The target is a cobalamin adenosyltransferase-like domain-containing protein from a marine metagenome.

Target sequence: MGTNEIVSKSSLEIHVLGDLDELSSVLGMVKVAGQTEELKSNIENIQNDLFNIGGEVALGNSGNELLKEDRIDILEKEIENINEHLPPLKEFLLPGENELSSKIHHARSVCRRAERSLVALMEKKSYRHIWIQYLNRLSDYLFVLARQSGKGEGQSERMWKRE

Starting nanobody, numbered sequentially along its chain: QVQLVESGGGSVQAGGSLRLSCAASGSALKYYSFGWFRQAPGKEREGVAALSAEKDKTYYADSVKGRFTVSLDNAKNTVYLQMNSLKPEDTALYYCAARYGFSLLLLNADIWDYWGQGTQVTVSA

Computed backbone of the complex, before any changes:
């Protein structure tokens, strides 16, 4: 187990690591499209958090706790701040209102896929649930961020209507 | 994978009460959040109530606060919505929903992954 463990990573860990890497890459596109230094700094902090999760997944239960719970608190506070100024959503959103909003929606979709991969891993092995909690919050953050960014470009949100 | 089956709907006079049930089945249910949504004909689906075991917290739409109570029976994996002091405007198809983990957006339908087929509640004047 310790320093001499021969690790045969399952396809699930490799899949999770690949999904986290893709998510970080898509967030890089959000950062490039971003309009403020605050947004770019927040995205960089999130990318660092994803690297920490990846490191813990690679090390399994024997590694240091790289991702700290205060990162989840920070995301929750950001979600509350943004959501407080958004109108209630009555219908499902359609992505694609502008370049920044579209890239954020893409990142959210990738984040939700990474979350599903991590849930699948967690059903097979006992790992830190903080990773799932983080991705849960990140997807919510990206949701409200996309709404905020879409409205800030002088364009209306496009709504999917249910029948 | 989670499956949700609602029951307990029906017809009641204004001022009456109903209790909706949502039987959940699947793995790792203790990590899930559950919610109740409703949709009246010609209206948008709206969040009614939600709970998260992670935060031991419940959430309610303003229109139902003080009248509705959401709860979870962990032994039966069943989510309840106790609806008291019912009004005609509560008439709707009520849905149970589930998602893995917590969210600050639990009354927003876009964040939920699993849905039941719904149970009808009709409140006559």
């Amino acid at each position: 187990m310790g320093t001499n463990e021969i690790v045969s990573k399952s396809s699930l860990e490799i899949h999770v690591l690949g999904d986290l890497d893709e998510l970080s890459s898509v967030l890089g596109m959000v950062k490039v499209a971003g309009q403020t230094e605050e947004l770019k700094s927040n995205i960089e902090n999130i990318q660092n958090d994803l690297f920490n999760i990846g490191g813990e997944v690679a090390l399994g239960n024997s590694g240091n706790e790289l991702l700290k719970e205060d990162r989840i608190d920070i995301l929750e506070k950001e979600i509350e701040n943004i959501n407080e100024h958004l109108p209630p959503l009555k219908e499902f959103l359609l992505p694609g209102e502008n370049e920044l909003s579209s890239k954020i929606h893409h990142a959210r979709s990738v984040c939700r896929r990474a979350e599903r991969s991590l849930v699948a891993l967690m059903e097979k092995k006992s790992y830190r649930h903080i990773w799932i909690q983080y991705l849960n919050r990140l997807s919510d953050y990206l949701f409200v961020l996309a709404r905020q960014s879409g409205k800030g470009e002088g364009q209306s949100e496009r709504m999917w209507k249910r029948e | 994978q989670v499956q949700l089956v609602e029951s307990g709907g029906g017809s009641v006079q204004a001022g009456g009460s109903l209790r909706l049930s949502c039987a959940a089945s699947g793995s790792a249910l203790k990590y899930y959040s559950f919610g109740w949504f409703r949709q009246a004909p010609g209206k948008e689906r709206e969040g009614v109530a939600a709970l998260s075991a992670e935060k031991d917290k419940t959430y309610y739409a303003d229109s139902v606060k003080g009248r509705f109570t959401v709860s979870l029976d962990n032994a039966k994996n069943t989510v309840y919505l106790q609806m008291n002091s019912l009004k005609p405007e509560d008439t709707a198809l009520y849905y149970c929903a589930a998602r893995y983990g917590f969210s600050l957006l639990l009354l927003n339908a876009d964040i939920w992954d699993y849905w039941g087929q719904g149970t009808q509640v009709t409140v006559s004047a």

All structures and binding outcomes described here are computed predictions, not measurements.

## Round 1: Asp110Asn

For the Asp110Asn variant, we'd expect binding on par with the starting nanobody, which remains our working design. In the binder's CDR3 loop, Asp110 rests against target Phe143. The uncharged asparagine keeps that contact, reaches target Phe92 and makes a backbone hydrogen bond to target Arg108, while binder Leu105 loses touch with target Asn83. New contacts need not add up to a net gain.

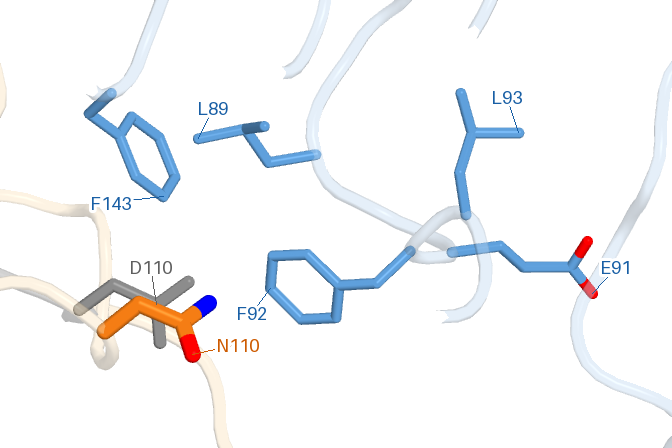
Asp110Asn, with the old side chain in gray, the new one in orange and target residues, including Phe92 and Phe143, in blue. Throughout, dashed lines are the polar contacts of just the one model drawn; the text follows the consensus of the predictions, so the two can differ.

## Round 2: Ser27Tyr

With Ser27Tyr in place, predicted binding stays level, and the swap is not kept. Ser27, in CDR1, hydrogen-bonds to target Glu123, whereas tyrosine lies against the same glutamate. Either the two interactions are worth about the same, or neither matters much.

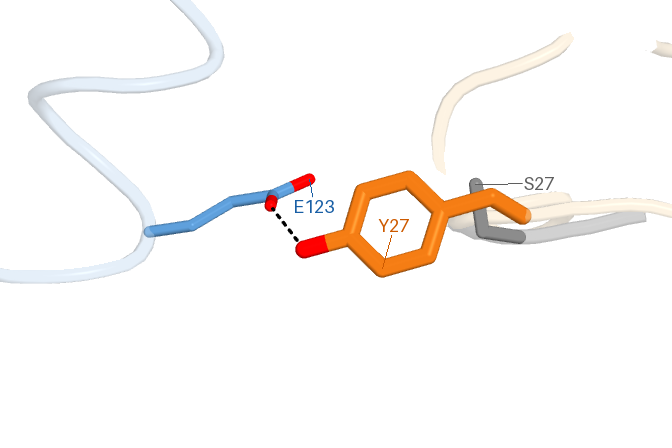
Ser27Tyr beside target Glu123, with the old binder overlaid on the new pose.

## Round 3: Glu54Val

Following Glu54Val, the complex is predicted to be far less stable, so glutamate stays. From CDR2, Glu54 touches and hydrogen-bonds to target Gln133 and forms a salt bridge with target Arg137. Valine's short, nonpolar side chain offers neither a charge nor a hydrogen bond, which probably explains the loss, although the variant cannot be placed reliably on the target.

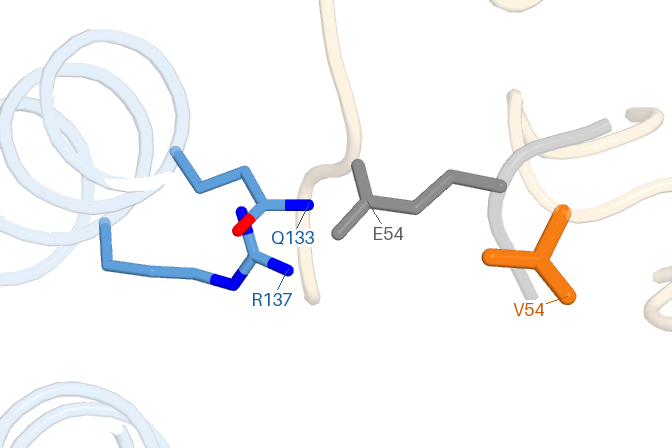
Glu54Val overlaid on the earlier pose, with target Gln133 and Arg137.

## Round 4: Leu104Ser

If we introduce Leu104Ser, we expect steady binding, and the working design stands. Leu104, in CDR3, lies across target Glu76, Ile79 and Glu80, and serine trades that packing for a hydrogen bond to Glu76. Among other adjustments, binder Tyr100 gains a hydrogen bond to target His129, and binder Glu54 loses its salt bridge to target Arg137. That bridge alone may therefore not account for the glutamate's value.

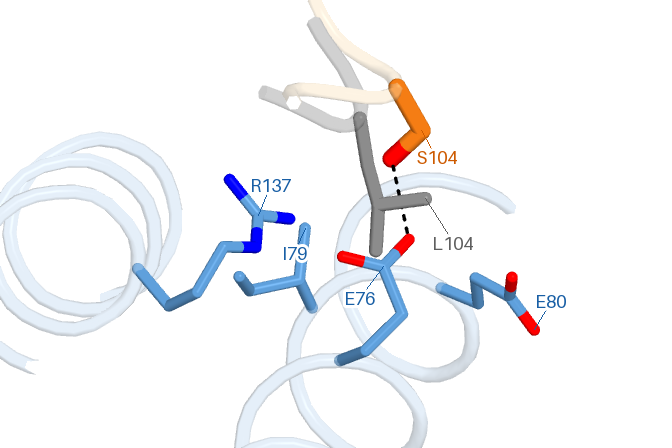
Leu104Ser among target Glu76, Ile79, Glu80 and Arg137.

## Round 5: Asp110Tyr

The predicted outcome of Asp110Tyr is no real change in binding, so aspartate remains. Where aspartate meets only target Phe143, the large ring also reaches target Phe92, Leu93 and Arg108. Binder Gln39 and Trp115 pick up contacts with target Arg162 and Phe92, respectively. As with asparagine, a broader footprint here seems to earn nothing.

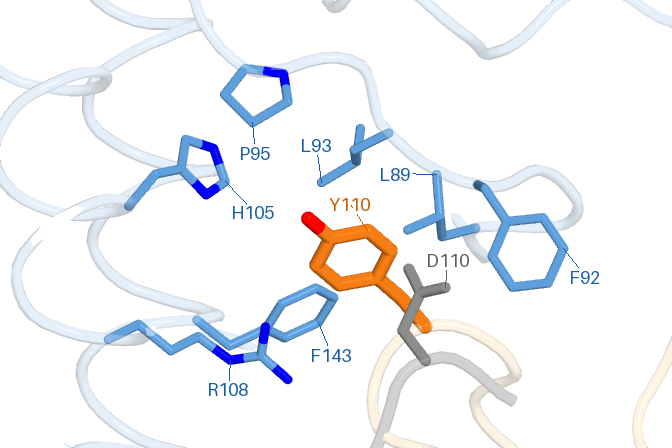
Asp110Tyr with target residues including Phe92, Leu93, Arg108 and Phe143.

## Round 6: Ser103Asn

For Ser103Asn, we'd expect weaker binding than the working design's, and the swap is dropped. Ser103, in CDR3, hydrogen-bonds to target Asp140. Asparagine keeps that partner and also bonds to target Ser139 and the backbone of target Asn136. However, binder Glu44, Leu105 and Asn108 lose their respective contacts with target Lys90, Asn83 and Phe143. The larger side chain may make its local bonds at the expense of the overall fit.

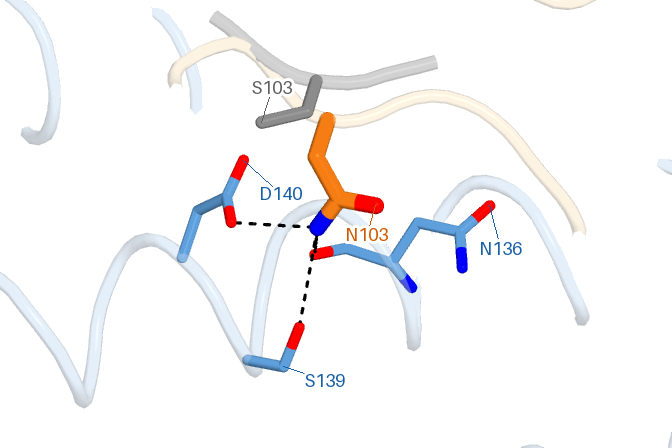
Ser103Asn next to target Asn136, Ser139 and Asp140.

## Round 7: Leu104Asn

With Leu104Asn in place, modelled binding holds level, leaving the working design unchanged. Asparagine gives up leucine's contacts with target Glu76 and Ile79 but stays against target Glu80 and hydrogen-bonds to it. As with serine here, binder Tyr100 leaves target Val119 and bonds to target His129. Both polar replacements are tolerated, suggesting that leucine's greasy bulk is dispensable.

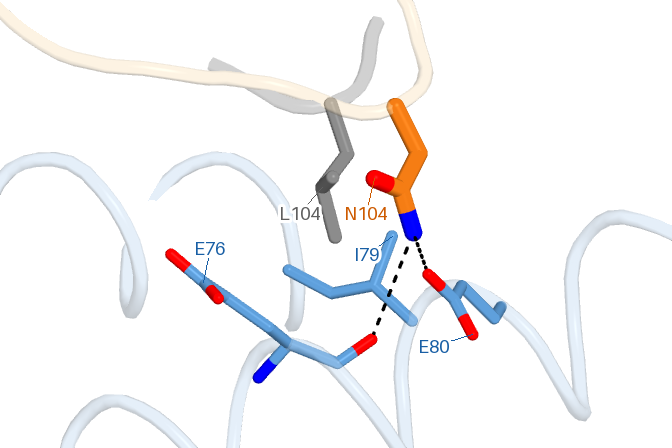
Leu104Asn alongside target Glu76, Ile79 and Glu80.

## Round 8: Glu54Leu

Following Glu54Leu, the modelled complex is much less stable, and Glu54 is retained. No dependable bound arrangement emerges. Leucine is closer to glutamate in length than valine is, yet it is just as unable to form polar bonds with target Gln133 and Arg137. Together, the two swaps point to chemistry more than reach.

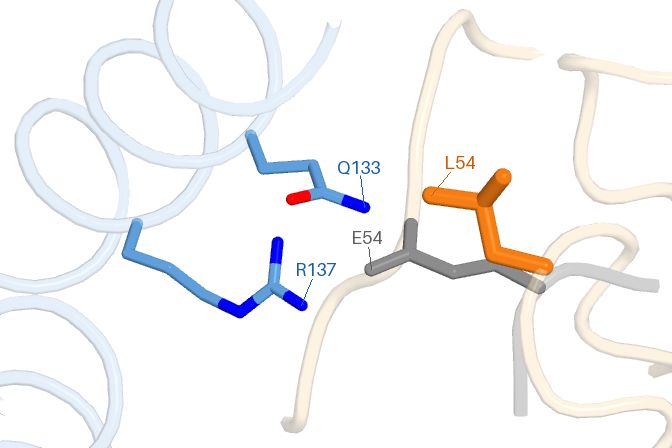
Glu54Leu superimposed on the earlier pose, near target Gln133 and Arg137.

## Round 9: Tyr31Arg

If we introduce Tyr31Arg, the prediction is steady binding, and tyrosine stays. This CDR1 ring leans on target His129, while arginine finds no lasting partner. Since the contact can vanish without apparent cost, it probably contributes little in this design.

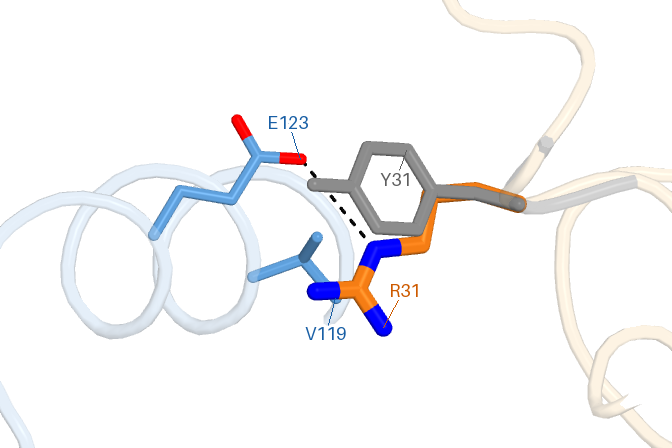
Tyr31Arg with target Val119 and Glu123, the old binder overlaid on the new pose.

## Round 10: Tyr100Arg

The outcome of Tyr100Arg is a large predicted gain in binding, and this variant becomes the working design. Tyr100, in CDR3, sits against target Val119 and Ile132 and bonds through its backbone to target Asn136. Arginine keeps the Val119 contact and the backbone bond but leaves Ile132, and the binder's framework residue Glu44 parts from target Lys90.

These contacts do not explain the gain. A positive charge might suit the nearby target Glu115, but no salt bridge appears in the model.

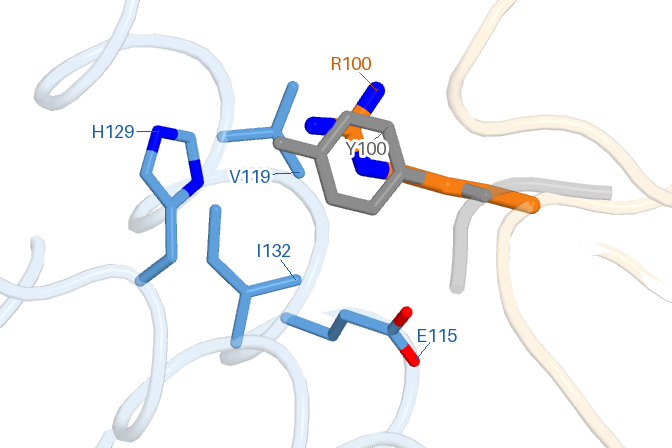
Tyr100Arg among target Glu115, Val119, His129 and Ile132.

## Round 11: Gly101Phe

For Gly101Phe, we'd expect binding far weaker than the new working design's, so glycine is kept. Gly101, in CDR3, only grazes target Asn136. Phenylalanine presses against target Glu115, Arg116 and Val119, and the nanobody shifts. Salt bridges break between binder Glu54 and target Arg137, binder Lys55 and target Glu76, and binder Arg99 and target Asp140. Arg99 also ends up near the like-charged target Arg112. The ring apparently fits only by pushing the charge pairs out of register.

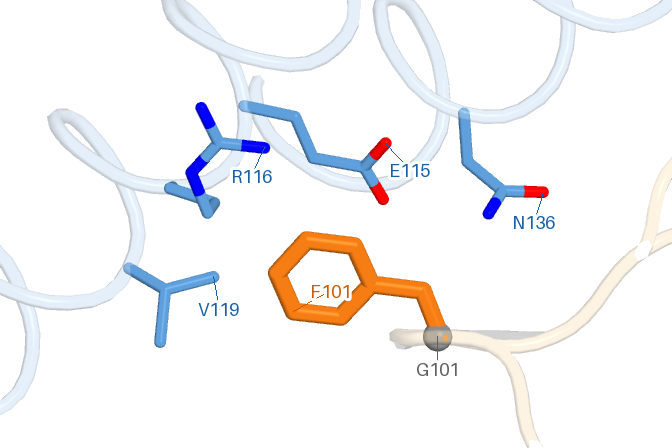
Gly101Phe with target Glu115, Arg116, Val119 and Asn136, the old binder overlaid on the new pose.

## Round 12: Phe102Tyr

With Phe102Tyr in place, predicted binding falls sharply, and the swap is discarded. Phe102, in CDR3, lies against target Arg137, a pairing that generally suits aromatic rings. Tyrosine adds just a hydroxyl group, yet the variant has no trustworthy bound structure, so we have no contacts with which to explain the drop.

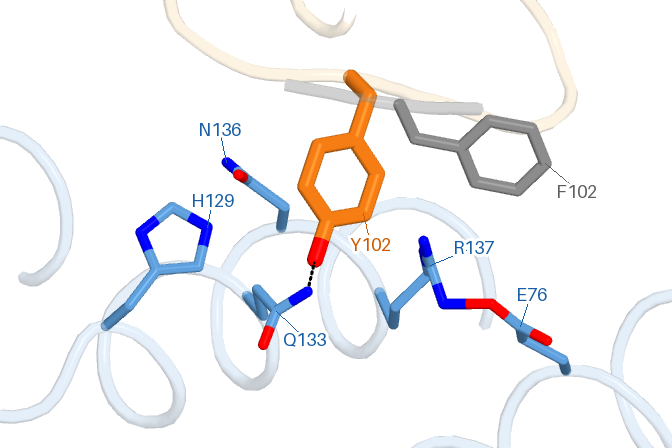
Phe102Tyr with target residues including Glu76, Gln133 and Arg137.

## Round 13: Leu104Pro

Following Leu104Pro, the complex is predicted to be more stable, and Pro104 joins Arg100 in the working design. Proline covers the same target residues as leucine: Glu76, Ile79 and Glu80. The differences lie with its neighbours. Binder Arg99 gains a hydrogen bond to target Asn136, the backbone of binder Phe102 gains one to target Arg137, and binder Leu105 moves off target Asp140.

Proline's ring restricts the backbone, so it may hold CDR3 in a shape suited to the target. That would fit the lack of benefit from serine and asparagine, which impose no such restraint.

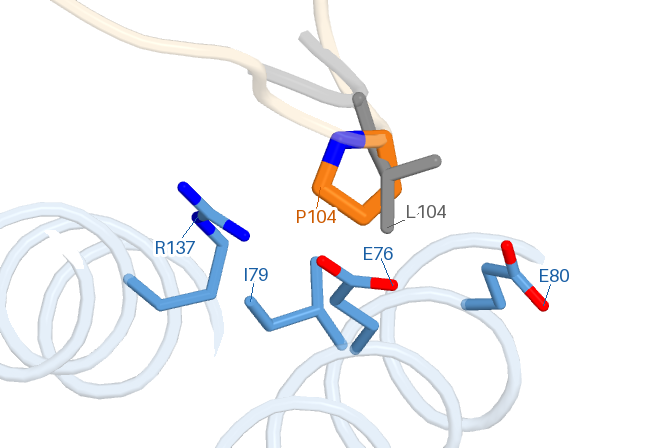
Leu104Pro beside target Glu76, Ile79, Glu80 and Arg137.

## Round 14: Phe102Tyr

If we introduce Phe102Tyr into this working design, we expect steady binding, and phenylalanine stays. Both rings rest on target Glu76 and Arg137, and both residues make the backbone bond to Arg137. The same swap was very costly in round 12, and only binder Pro104 separates the two backgrounds. Perhaps a stiffer loop accommodates the hydroxyl more easily. A swap's result depends on the sequence in which it is tested.

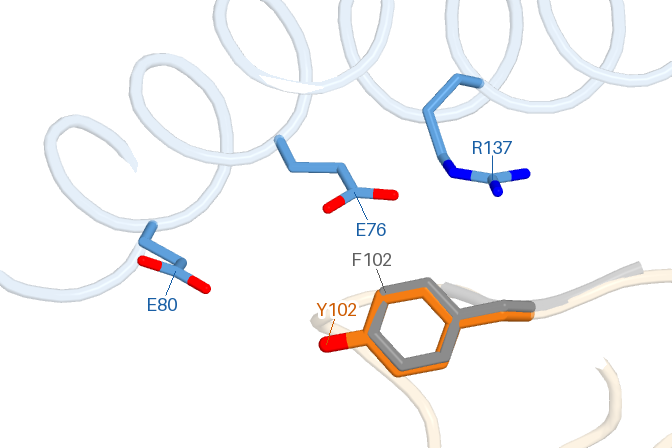
Phe102Tyr near target Glu76, Glu80 and Arg137.

## Round 15: Ser103Leu

The computed outcome of Ser103Leu is a large loss of binding, so serine is retained. Leucine cannot replace serine's hydrogen bond to target Asp140, and the variant settles into no convincing position. With the asparagine result, this suggests a tight, polar site, where extra size is costly and nonpolar bulk costlier still.

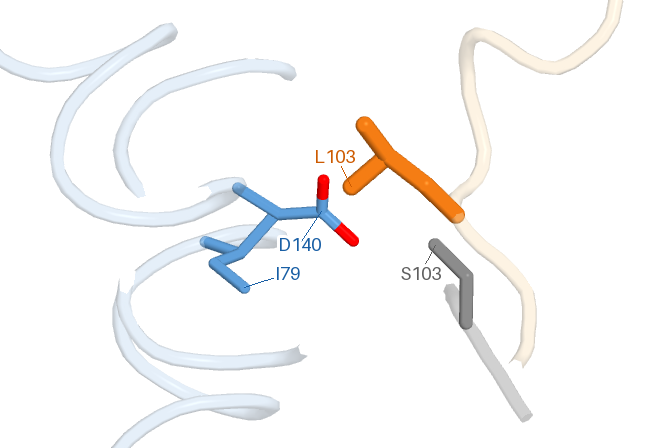
Ser103Leu with target Ile79 and Asp140.

## Round 16: Leu105Glu

For Leu105Glu, we'd expect much weaker binding, and the working design is unchanged. Leu105, in CDR3, nestles among target Ile79, Asn83, Phe143 and Val144, a mostly hydrophobic patch. The variant's placement is too uncertain to read contacts from. Glutamate would probably have to shed water to bury its charge here, close to the negative target Asp140.

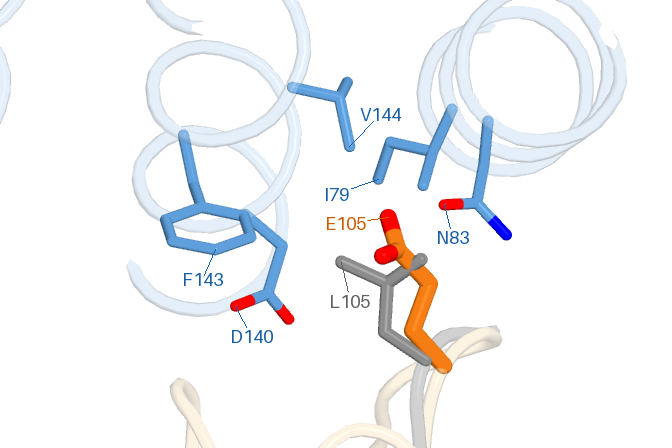
Leu105Glu overlaid on the earlier pose, with target Ile79, Asn83, Asp140, Phe143 and Val144.

## Round 17: Glu54Arg

With Glu54Arg in place, predicted binding drops steeply, and glutamate again stays. Reversing the charge loses the contact with target Gln133 and turns the salt bridge with target Arg137 into a meeting of like charges. Arginine does pair with target Glu76, but binder Lys55 loses its own bridge to that residue. The new bridge thus seems only to replace an existing one, leaving the repulsion uncompensated.

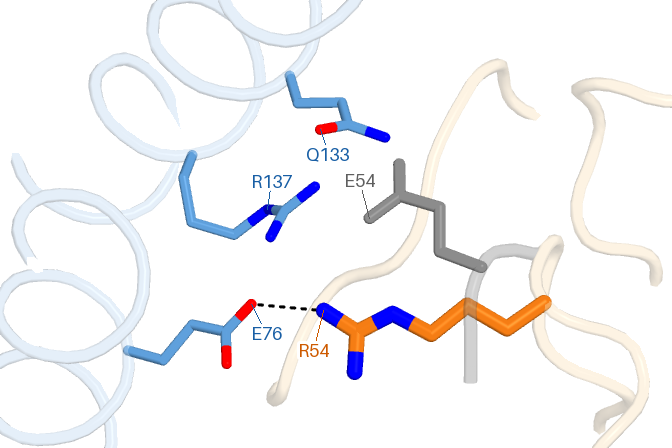
Glu54Arg among target Glu76, Gln133 and Arg137.

## Round 18: Arg100Leu

Following Arg100Leu, we expect a far less stable complex, so arginine is kept. Leucine still touches target Val119 and adds target Glu115 and Ile132, while binder Ser27 regains its bond to target Glu123. However, target Asn136 loses its hydrogen bonds to binder Arg99 and the backbone at binder position 100. Tyrosine made that backbone bond and still fell well short of arginine, so arginine's charge or flexible reach may also matter.

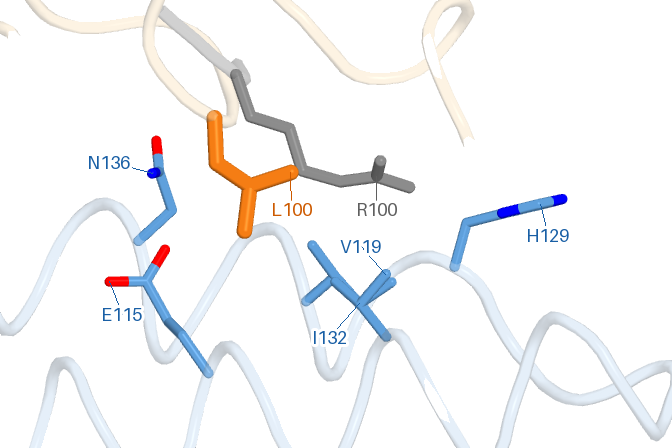
Arg100Leu with target residues including Glu115, Val119, Ile132 and Asn136.

## The resulting design

The best design overall is Tyr100Arg/Leu104Pro. It is predicted to bind far better than the starting nanobody, and its interface is modelled with confidence.

Final sequence: QVQLVESGGGSVQAGGSLRLSCAASGSALKYYSFGWFRQAPGKEREGVAALSAEKDKTYYADSVKGRFTVSLDNAKNTVYLQMNSLKPEDTALYYCAARRGFSPLLLNADIWDYWGQGTQVTVSA

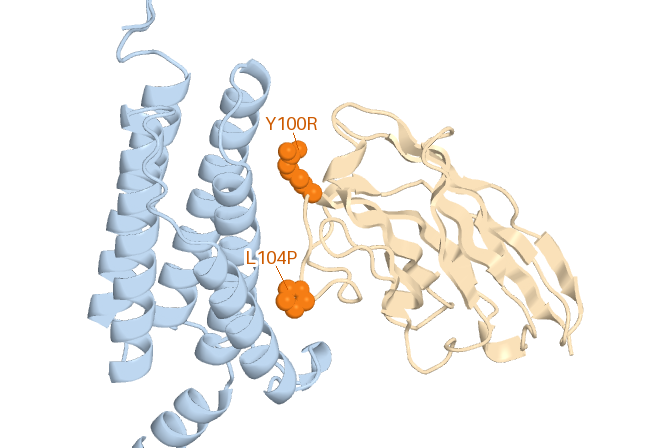
The whole final complex, with the target in pale blue, the binder in pale orange and the Tyr100Arg/Leu104Pro side chains as orange spheres.

## What this target wants from a binder

The predictions favor a CDR3 that fits closely against the target's helices. They prefer arginine at binder position 100, against target Val119, and proline at 104, over target Glu76, Ile79 and Glu80. Between these, they favor glycine at 101, an aromatic ring at 102 against target Arg137, and a small hydrogen-bonding serine at 103 for target Asp140. Phenylalanine is the safer ring, since tyrosine is tolerated only alongside Pro104. Binder position 105 suits a hydrophobic leucine facing target Ile79, Phe143 and Val144.

Charge pairs surround this core: binder Glu54 with target Arg137, binder Lys55 with target Glu76, binder Arg99 with target Asp140, and binder Asp113 with target Arg112. Only Glu54 is tested directly, and every replacement tried is predicted to bind far more weakly.

On the binder, the predictions argue against nonpolar or positive side chains at 54, leucine at 100, bulk at 101 or 103, and negative charge at 105. The swaps tried at 27, 31 and 110 make little difference, even when they add contacts. What the predictions favor most is matching charge and preserving the loop's fit.